Changing an antibody Fv against a Collinsella plasmid stabilization protein

Target, plasmid stabilization protein from Collinsella: MAYRVYFANSVLDFIDEHVTSERVFERIEAYRELLESYPYLGAAYDPEYAAAQPPIPCRRLPIPDTPFTMYYAVDDEAQAVNVFYLDFSAANPRYRFRYLD

Starting Fv, numbered sequentially along each chain: VH: QVQLQESGPGLVEPSGTLSLTCAVSGGKILLFYSWTWVRQTPGTGLEWIGEIAPDGNTNYNPSLKSRVTISVDKSKNQFSLKLSSVIAADTAAYYCARALSSYSAFRYWGQGTLVTVSS VL: DIQMTQSPSSLSASVGDRVSITCRASQNIGRDLNWYQQKPGKAPKLLINAASSLASGVPSRVSGSGSGTDFTLTISSLQSEDFATYYCQQSYSYPYTFGQGTKVEIK

Co-folded model of the target and the binder:
Amino acid sequence: MAYRVYFANSVLDFIDEHVTSERVFERIEAYRELLESYPYLGAAYDPEYAAAQPPIPCRRLPIPDTPFTMYYAVDDEAQAVNVFYLDFSAANPRYRFRYLD
Amino acid sequence: QVQLQESGPGLVEPSGTLSLTCAVSGGKILLFYSWTWVRQTPGTGLEWIGEIAPDGNTNYNPSLKSRVTISVDKSKNQFSLKLSSVIAADTAAYYCARALSSYSAFRYWGQGTLVTVSS
Amino acid sequence: DIQMTQSPSSLSASVGDRVSITCRASQNIGRDLNWYQQKPGKAPKLLINAASSLASGVPSRVSGSGSGTDFTLTISSLQSEDFATYYCQQSYSYPYTFGQGTKVEIK
Repeated sequence: MAYRVYFANSVLDFIDEHVTSERVFERIEAYRELLESYPYLGAAYDPEYAAAQPPIPCRRLPIPDTPFTMYYAVDDEAQAVNVFYLDFSAANPRYRFRYLD
Repeated sequence: QVQLQESGPGLVEPSGTLSLTCAVSGGKILLFYSWTWVRQTPGTGLEWIGEIAPDGNTNYNPSLKSRVTISVDKSKNQFSLKLSSVIAADTAAYYCARALSSYSAFRYWGQGTLVTVSS
Repeated sequence: DIQMTQSPSSLSASVGDRVSITCRASQNIGRDLNWYQQKPGKAPKLLINAASSLASGVPSRVSGSGSGTDFTLTISSLQSEDFATYYCQQSYSYPYTFGQGTKVEIK
């Protein structure tokens, strides 16, 4: 059963600012589509990772062949995936989750 | 940063063709965005006309699709609307807009241009 | 086509009031619902995407809620800059459609 994937406005702002290649956008889109069928594709974010605590329990999905990592929460009751953060994979963890809705 | 500006004749004769151009500045026309036309008629609110989608295909409102053409000129960083066989009901403010594909929230809009269909 | 019906068509309110505007879709659209504000002579401005995600620069007194067919835009303490017309828009399926608008006027 397919899930609906929703991007927060802050994620859309990040894409507008940092994604300038059609190839990179197509990779992001392909993984958004995969999350419709495979909402648990990303790894569970370690809740004990002290350097960067997420605002909610979430999953982490590095997007292959791009410099970006997607962070999202699964709502099984609503059959929704909420992509609430996108950042460079190499970014300093101390600043992770500083740009939220 | 990204700015959109509509241009074209403000007066069109009945049965003629409405032709508008949207100039894009502060960013490039990339086909992974949705490049969209919306109109607003007095008293009827907002109506989505159509778009060019990330696969390069156009999608038109079925109510207009026999009369609508949307096209892109990447070299001029512009996209355009043609609406043929216009009638008085086509009198409206016309807006161009951009969205990220698959999200279809119109985050950037032009200022709008009024087009009147009158003899 | 998915019809979007807003209520009320207009309302009068004072600065400081809490106001709510509802939008009903003619079928289940999940959370594919956006809200716009429009002032006279201006283009619409996106306030909310995905039913509840606040656009950049929109004050926190504005919020959205709902899923499925029933959606609400709430302004918790109305300010002078909030007097405008508000539109909902579904992004679930083509053709994308807008509500007929709700005019918020000063009392």

All structures and binding effects described here were computed, and none was measured.

The first mutant was VH Leu31Ile/Tyr33Asp/Tyr103Glu/Arg107Met. The Leu31 backbone had hydrogen-bonded to target Glu22, and Tyr33 had grazed target Asp16 and Val19. Tyr103 had rested against target Phe7, Leu12 and Arg32, while Arg107 had formed salt bridges with target Asp13 and Asp16. Predicted binding was greatly reduced, and no reliable pose emerged. Removing a positive charge and adding negative ones probably suited this acidic surface poorly, though no single change could be blamed.

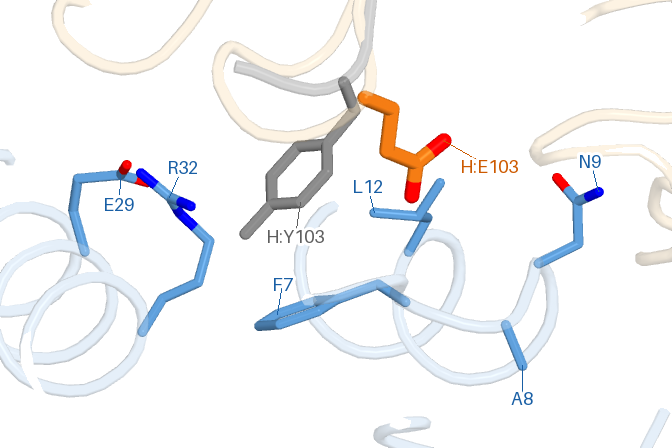
VH Tyr103Glu laid onto the earlier pose near target Phe7, Leu12 and Arg32, with the old side chain gray, the new one orange and target residues blue. Each close-up shows one of several predicted models, with close polar atoms joined by dashes; the text counts only contacts that most of the models share.

VH Ser34Ala altered a residue with no steady target contact. Predicted binding was unchanged. Alanine made no lasting contact either, so the hydroxyl appeared dispensable. The starting Fv remained the working design.

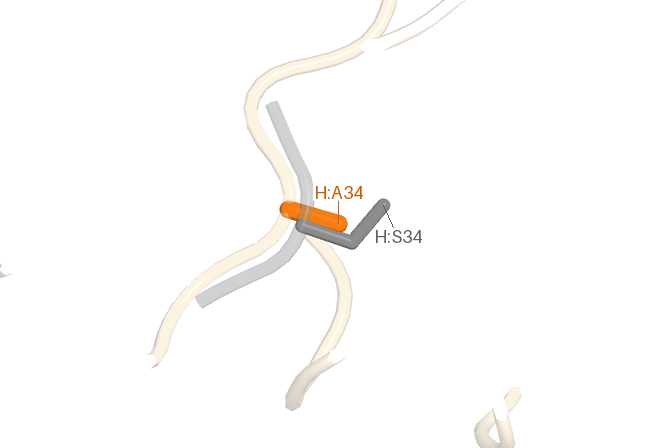
VH Ser34Ala, with no target residue close enough to be drawn.

The next mutant combined VH Leu30Ile/Tyr33Asp/Arg107Gly with VL Leu54Ile. VH Leu30 had brushed target Thr20 and Glu22, and VL Leu54 had brushed target Asn9 and Asp101. VH Tyr33 and Arg107 had both lain by target Asp16. Predicted binding fell sharply, again without a dependable pose. Like the first mutant, this one introduced Asp33 and removed Arg107, which pointed to charge without separating the two changes.

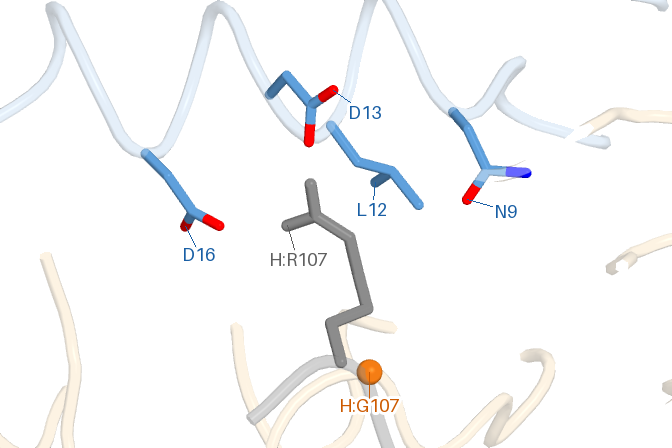
VH Arg107Gly beside target Asn9, Leu12, Asp13 and Asp16.

VH Leu30Gly removed the side chain that lay lightly against target Thr20 and Glu22. The result was reduced predicted binding. Glycine kept only a faint contact with Glu22, and VH Phe32 lost contact with target Ser21. Since leucine had touched so little, added flexibility in the loop may have been the cause.

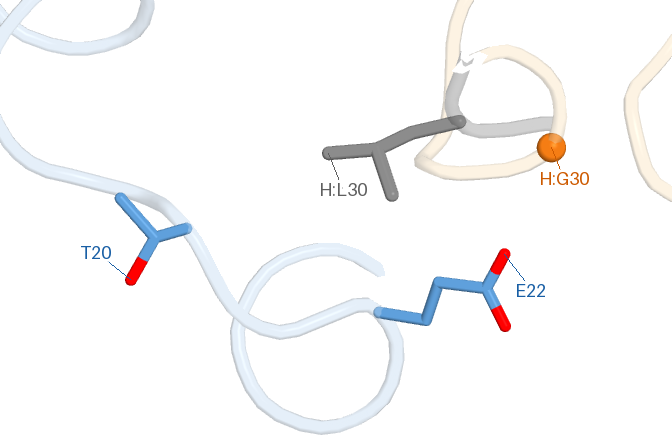
VH Leu30Gly near target Thr20 and Glu22.

VH Ser101Trp/Tyr103Trp was tested with VL Ala50Phe/Tyr92Glu. In VH, Ser101 had touched target Phe25, and Tyr103 target Phe7, Leu12 and Arg32. In VL, Ala50 had met target Tyr6, and Tyr92 target Arg4. Predicted binding stayed about the same. Trp101 spread across target Phe7, Leu12, Ile15, Phe25 and Arg32 and hydrogen-bonded to Glu29, while Phe50 reached Phe7. However, Trp103 did not reach Leu12, and Glu92 left Arg4. Gains and losses may have cancelled, and the changes were not kept.

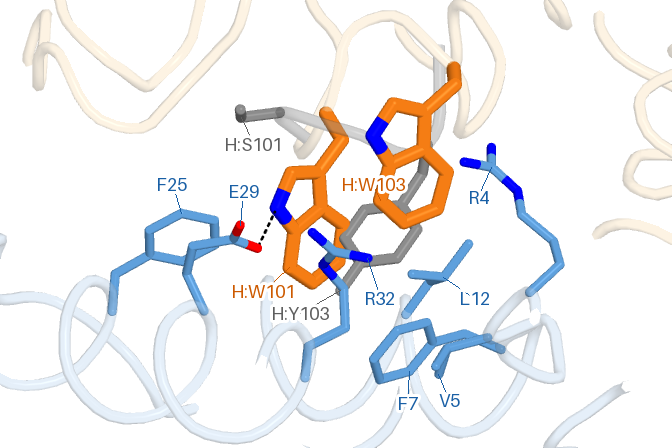
VH Ser101Trp/Tyr103Trp among target Phe7, Leu12, Phe25, Glu29 and Arg32.

Another mutant joined VH Phe32Ala/Tyr33Lys/Asp55Lys to VL Leu54Val. VH Phe32 had covered target Ser21, Glu22 and Phe25, whereas Asp55 had made no steady contact. VH Tyr33 and VL Leu54 had made only the glancing contacts described above. Predicted binding was improved, and this became the working design. Lys33 formed a salt bridge with target Glu29, and Lys55 with target Glu26. Ala32 scarcely reached Phe25, but VH Leu31 now lay against target Thr20 and Phe25, and VH Leu30 against Glu22. Val54 still grazed Asn9. Better charge matching with the acidic helix was a plausible reason, although the changes were not isolated.

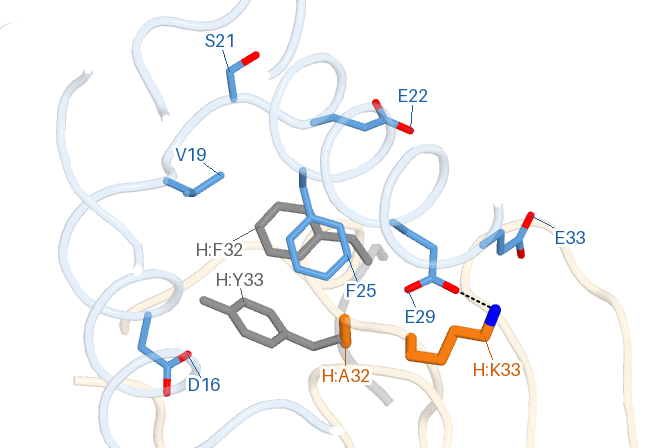
VH Phe32Ala/Tyr33Lys near target Asp16, Glu22, Phe25, Glu29 and Glu33.

VH Ala32Lys enlarged the residue that only just reached target Phe25. This reduced predicted binding. The lysine lay along target Glu22, Phe25 and Glu26 and formed a salt bridge with Glu26, but VH Leu30 and Leu31 lost their packing. The long side chain apparently displaced its neighbors, at a cost the salt bridge did not repay.

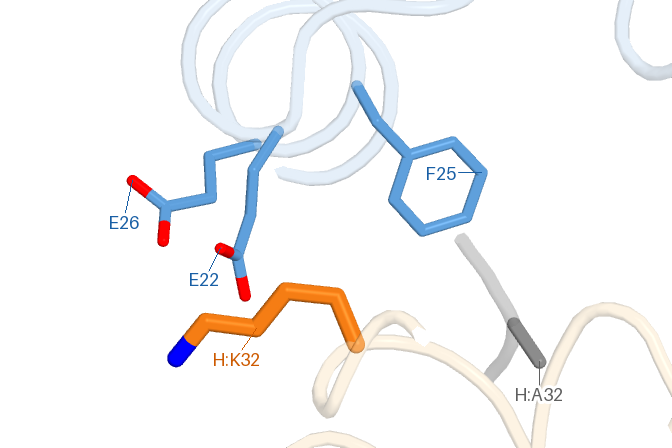
VH Ala32Lys beside target Glu22, Phe25 and Glu26, with the old binder laid onto the new pose.

VH Leu100Phe/Ser101Lys/Ser102Ile/Tyr103Glu rewrote the middle of CDR-H3. In the working design, Leu100 had nestled against target Leu12, Ile15, Asp16 and Phe25. Both serines had hydrogen-bonded to target Glu29, and Tyr103 to target Arg4. Predicted binding was reduced, and the pose shifted. Phe100 retained only Leu12, while Lys101 moved onto Ile15, Asp16 and Phe25. Ile102 met target Phe7, Ile28 and Arg32, and Glu103 bonded to the Phe7 backbone. VH Lys33 lost its salt bridge. The new loop contacts seemed a poor exchange for the original fit.

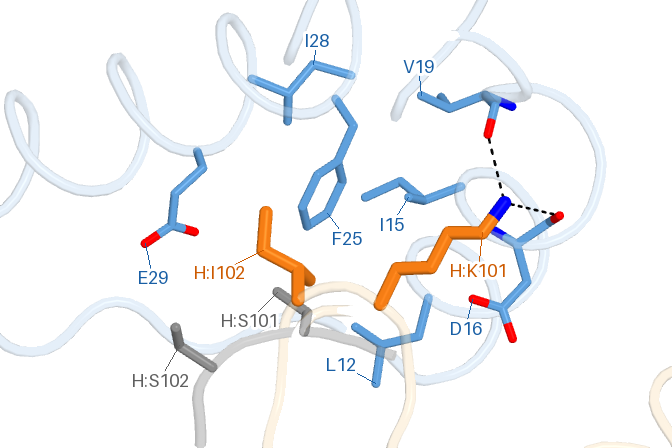
VH Ser101Lys/Ser102Ile near target Ile15, Asp16, Phe25, Ile28 and Glu29, with the old binder laid onto the new pose.

VH Leu30Phe/Leu100Ile was paired with VL Ser53Glu/Ser91Tyr. VH Leu30 had leaned on target Glu22, and Leu100 on the patch around target Leu12. VL Ser53 had hydrogen-bonded to the backbone and side chain of target Asn9, and Ser91 had skimmed target Arg4. The mutant showed reduced predicted binding. Phe30 kept its contact and Tyr91 touched little, but Ile100 lost Asp16, and Glu53 held Asn9 only through its own backbone. VH Ser101 and Ser102 also released target Glu29. The lost hydrogen bonds may have outweighed new ones elsewhere.

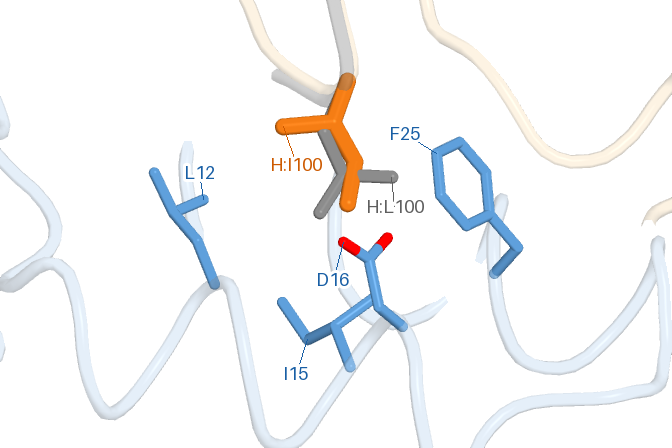
VH Leu100Ile against target Leu12, Ile15, Asp16 and Phe25.

In VH Leu30Lys/Lys55Arg with VL Arg31Met/Asn49Leu, the replaced VH residues had contacted target Glu22 and Glu26, respectively. VL Arg31 had hydrogen-bonded to target Tyr6 and Asn82, and Asn49 to the backbone of target Phe7. Once more, predicted binding was reduced. Lys30 stayed against Glu22, and Arg55 bridged both glutamates. Met31 kept Tyr6 but lost Asn82, and Leu49 rested on target Asn9 without the bond to Phe7. Nonpolar side chains cannot supply those hydrogen bonds, which may explain the decline.

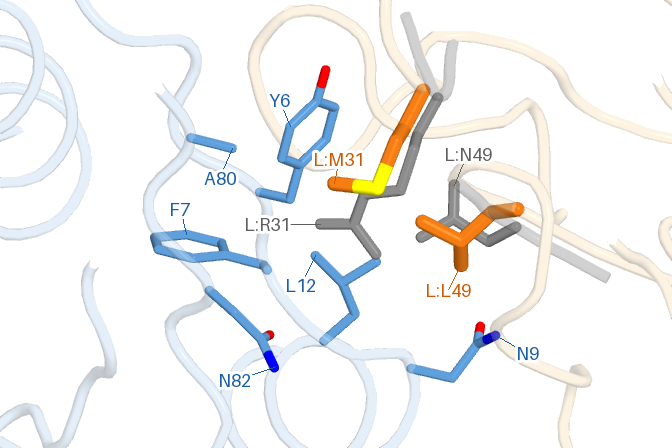
VL Asn49Leu/Arg31Met near target Tyr6, Phe7, Asn9 and Asn82.

VH Lys33Asp reversed the charge that had paired with target Glu29. Predicted binding was essentially unchanged. Asp33 sat close to the like charge of Glu29, and VH Arg107 lost its bridge to target Asp16, while VH Tyr103 gained hydrogen bonds to target Val5 and Arg32. The contacts did not clearly explain this tolerance. Lys33 was retained, but it was evidently not essential, and Asp33 alone became a less likely cause of the early large losses.

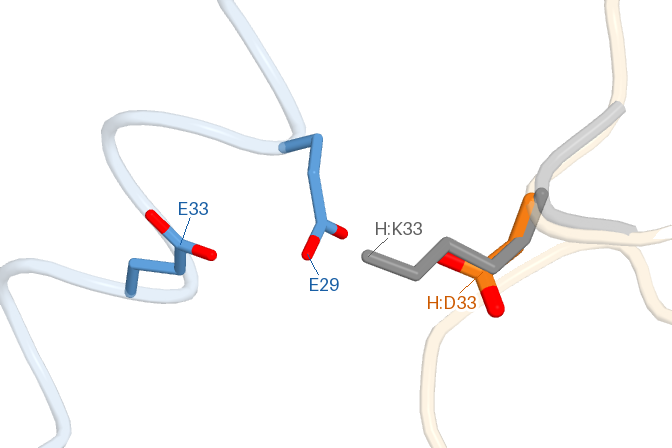
VH Lys33Asp near target Glu29 and Glu33.

VH Tyr103Leu replaced a ring that had lain against target Arg4 and hydrogen-bonded to it. Predicted binding held about level. Leucine only skimmed target Arg4, Val5, Tyr6 and Arg32, suggesting that the tyrosine contributed little on balance. The working design stood.

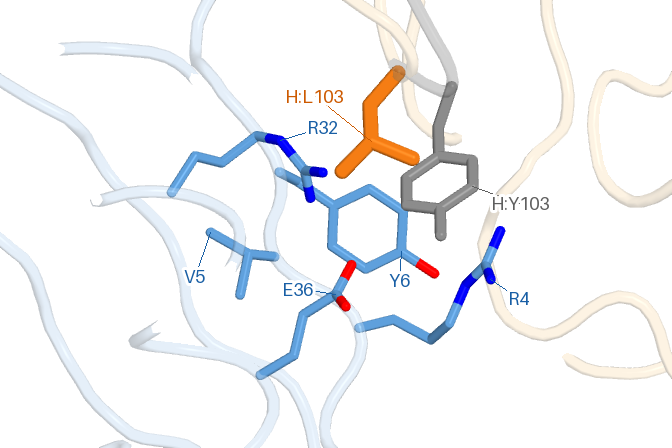
VH Tyr103Leu near target Arg4, Val5, Tyr6 and Arg32.

VH Leu31Val shortened a side chain in contact with target Thr20 and Phe25. There was no clear change in predicted binding. Valine kept Phe25 but not Thr20, so a smaller hydrophobic residue seemed sufficient. Leucine was retained.

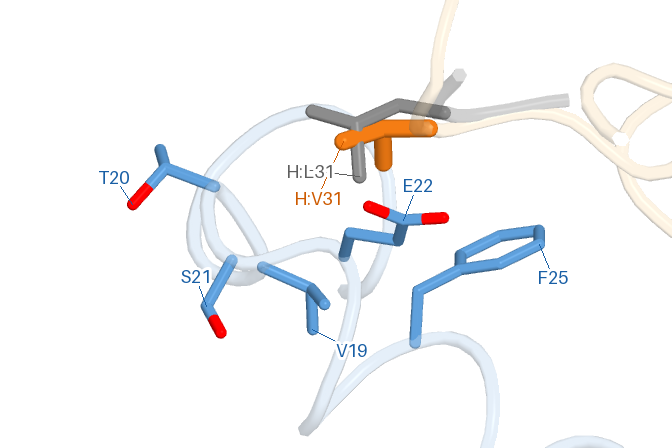
VH Leu31Val beside target Thr20 and Phe25.

VL Asp32Gly removed a salt bridge with target Arg4 and packing against target Tyr6. It left predicted binding unchanged and was not adopted. The glycine backbone took over the hydrogen bond to Tyr6 from VL Arg31, which also lost target Asn82. The salt bridge may have been worth little, as is common on solvent-exposed surfaces.

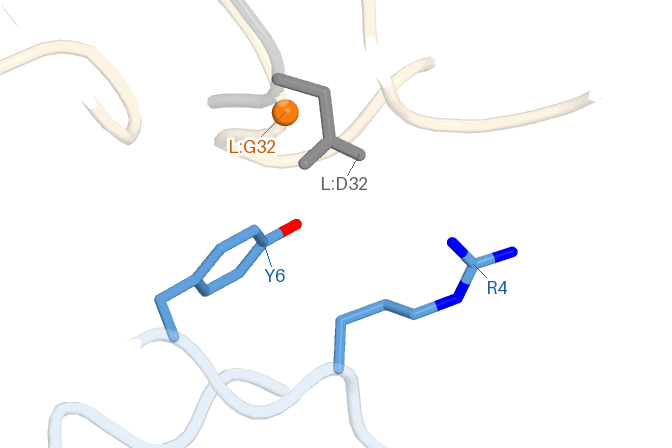
VL Asp32Gly near target Arg4 and Tyr6.

VL Gly30Tyr added a ring where glycine had made only slight contact with target Tyr6. Predicted binding was improved, and the change was kept. Tyr30 settled against target Arg4, and VL Asp32 gained a hydrogen bond to Tyr6, although a few contacts elsewhere were lost. That bond had also appeared in mutants that did not improve, so the likelier cause was the ring, since aromatic faces pair well with arginine.

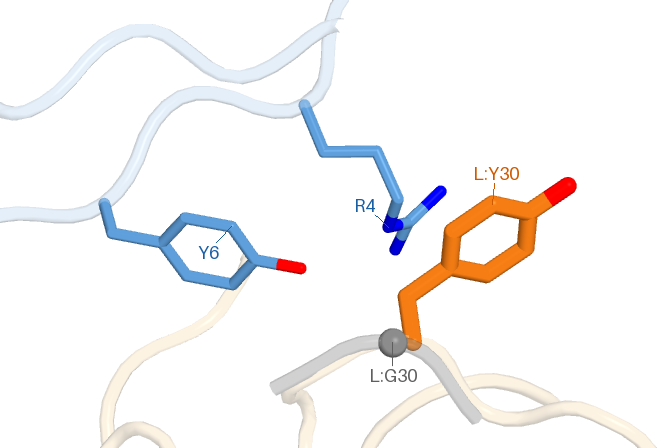
VL Gly30Tyr beside target Arg4 and Tyr6.

The best design overall carried VH Phe32Ala/Tyr33Lys/Asp55Lys and VL Gly30Tyr/Leu54Val. Its predicted binding was greatly improved over the start, and its interface was modelled with confidence. In that model, VH Lys33 paired with target Glu33 instead of Glu29.

Final Fv: VH: QVQLQESGPGLVEPSGTLSLTCAVSGGKILLAKSWTWVRQTPGTGLEWIGEIAPKGNTNYNPSLKSRVTISVDKSKNQFSLKLSSVIAADTAAYYCARALSSYSAFRYWGQGTLVTVSS VL: DIQMTQSPSSLSASVGDRVSITCRASQNIYRDLNWYQQKPGKAPKLLINAASSVASGVPSRVSGSGSGTDFTLTISSLQSEDFATYYCQQSYSYPYTFGQGTKVEIK

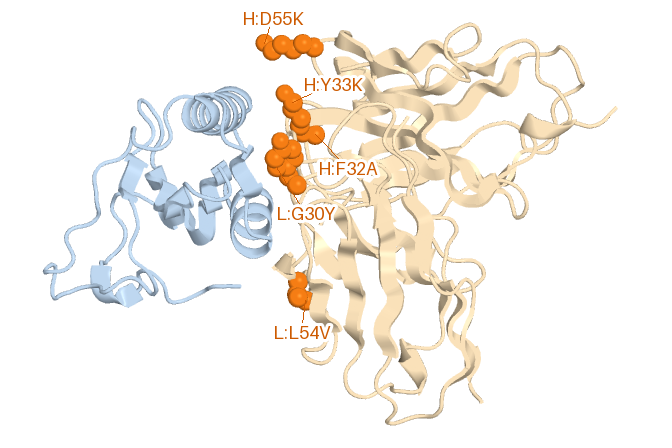
The final complex, with the target pale blue, the binder pale orange and side chains that differ from the start shown as orange spheres.

The predictions favored positive charge facing the target's acidic helices: VH Arg98 and Arg107 at Asp13 and Asp16, and VH Lys55 at Glu26. They favored aliphatic side chains at VH 31 and 100, against the patch formed by target Leu12, Ile15 and Phe25. Along the target's strands and the adjoining Asn9, they favored an aromatic ring at VL 30 against Arg4, the best-supported single gain, with hydrogen-bonding residues at VL 31, 49 and 53. Much of this evidence came from combined changes. VH 33, 34 and 103 and VL 32 each tolerated a single substitution. The changes to avoid were glycine at VH 30, lysine at VH 32 and, less certainly, losing VH Arg107, extensively rewriting CDR-H3, or giving up the VL hydrogen bonds to target Phe7 and Asn9.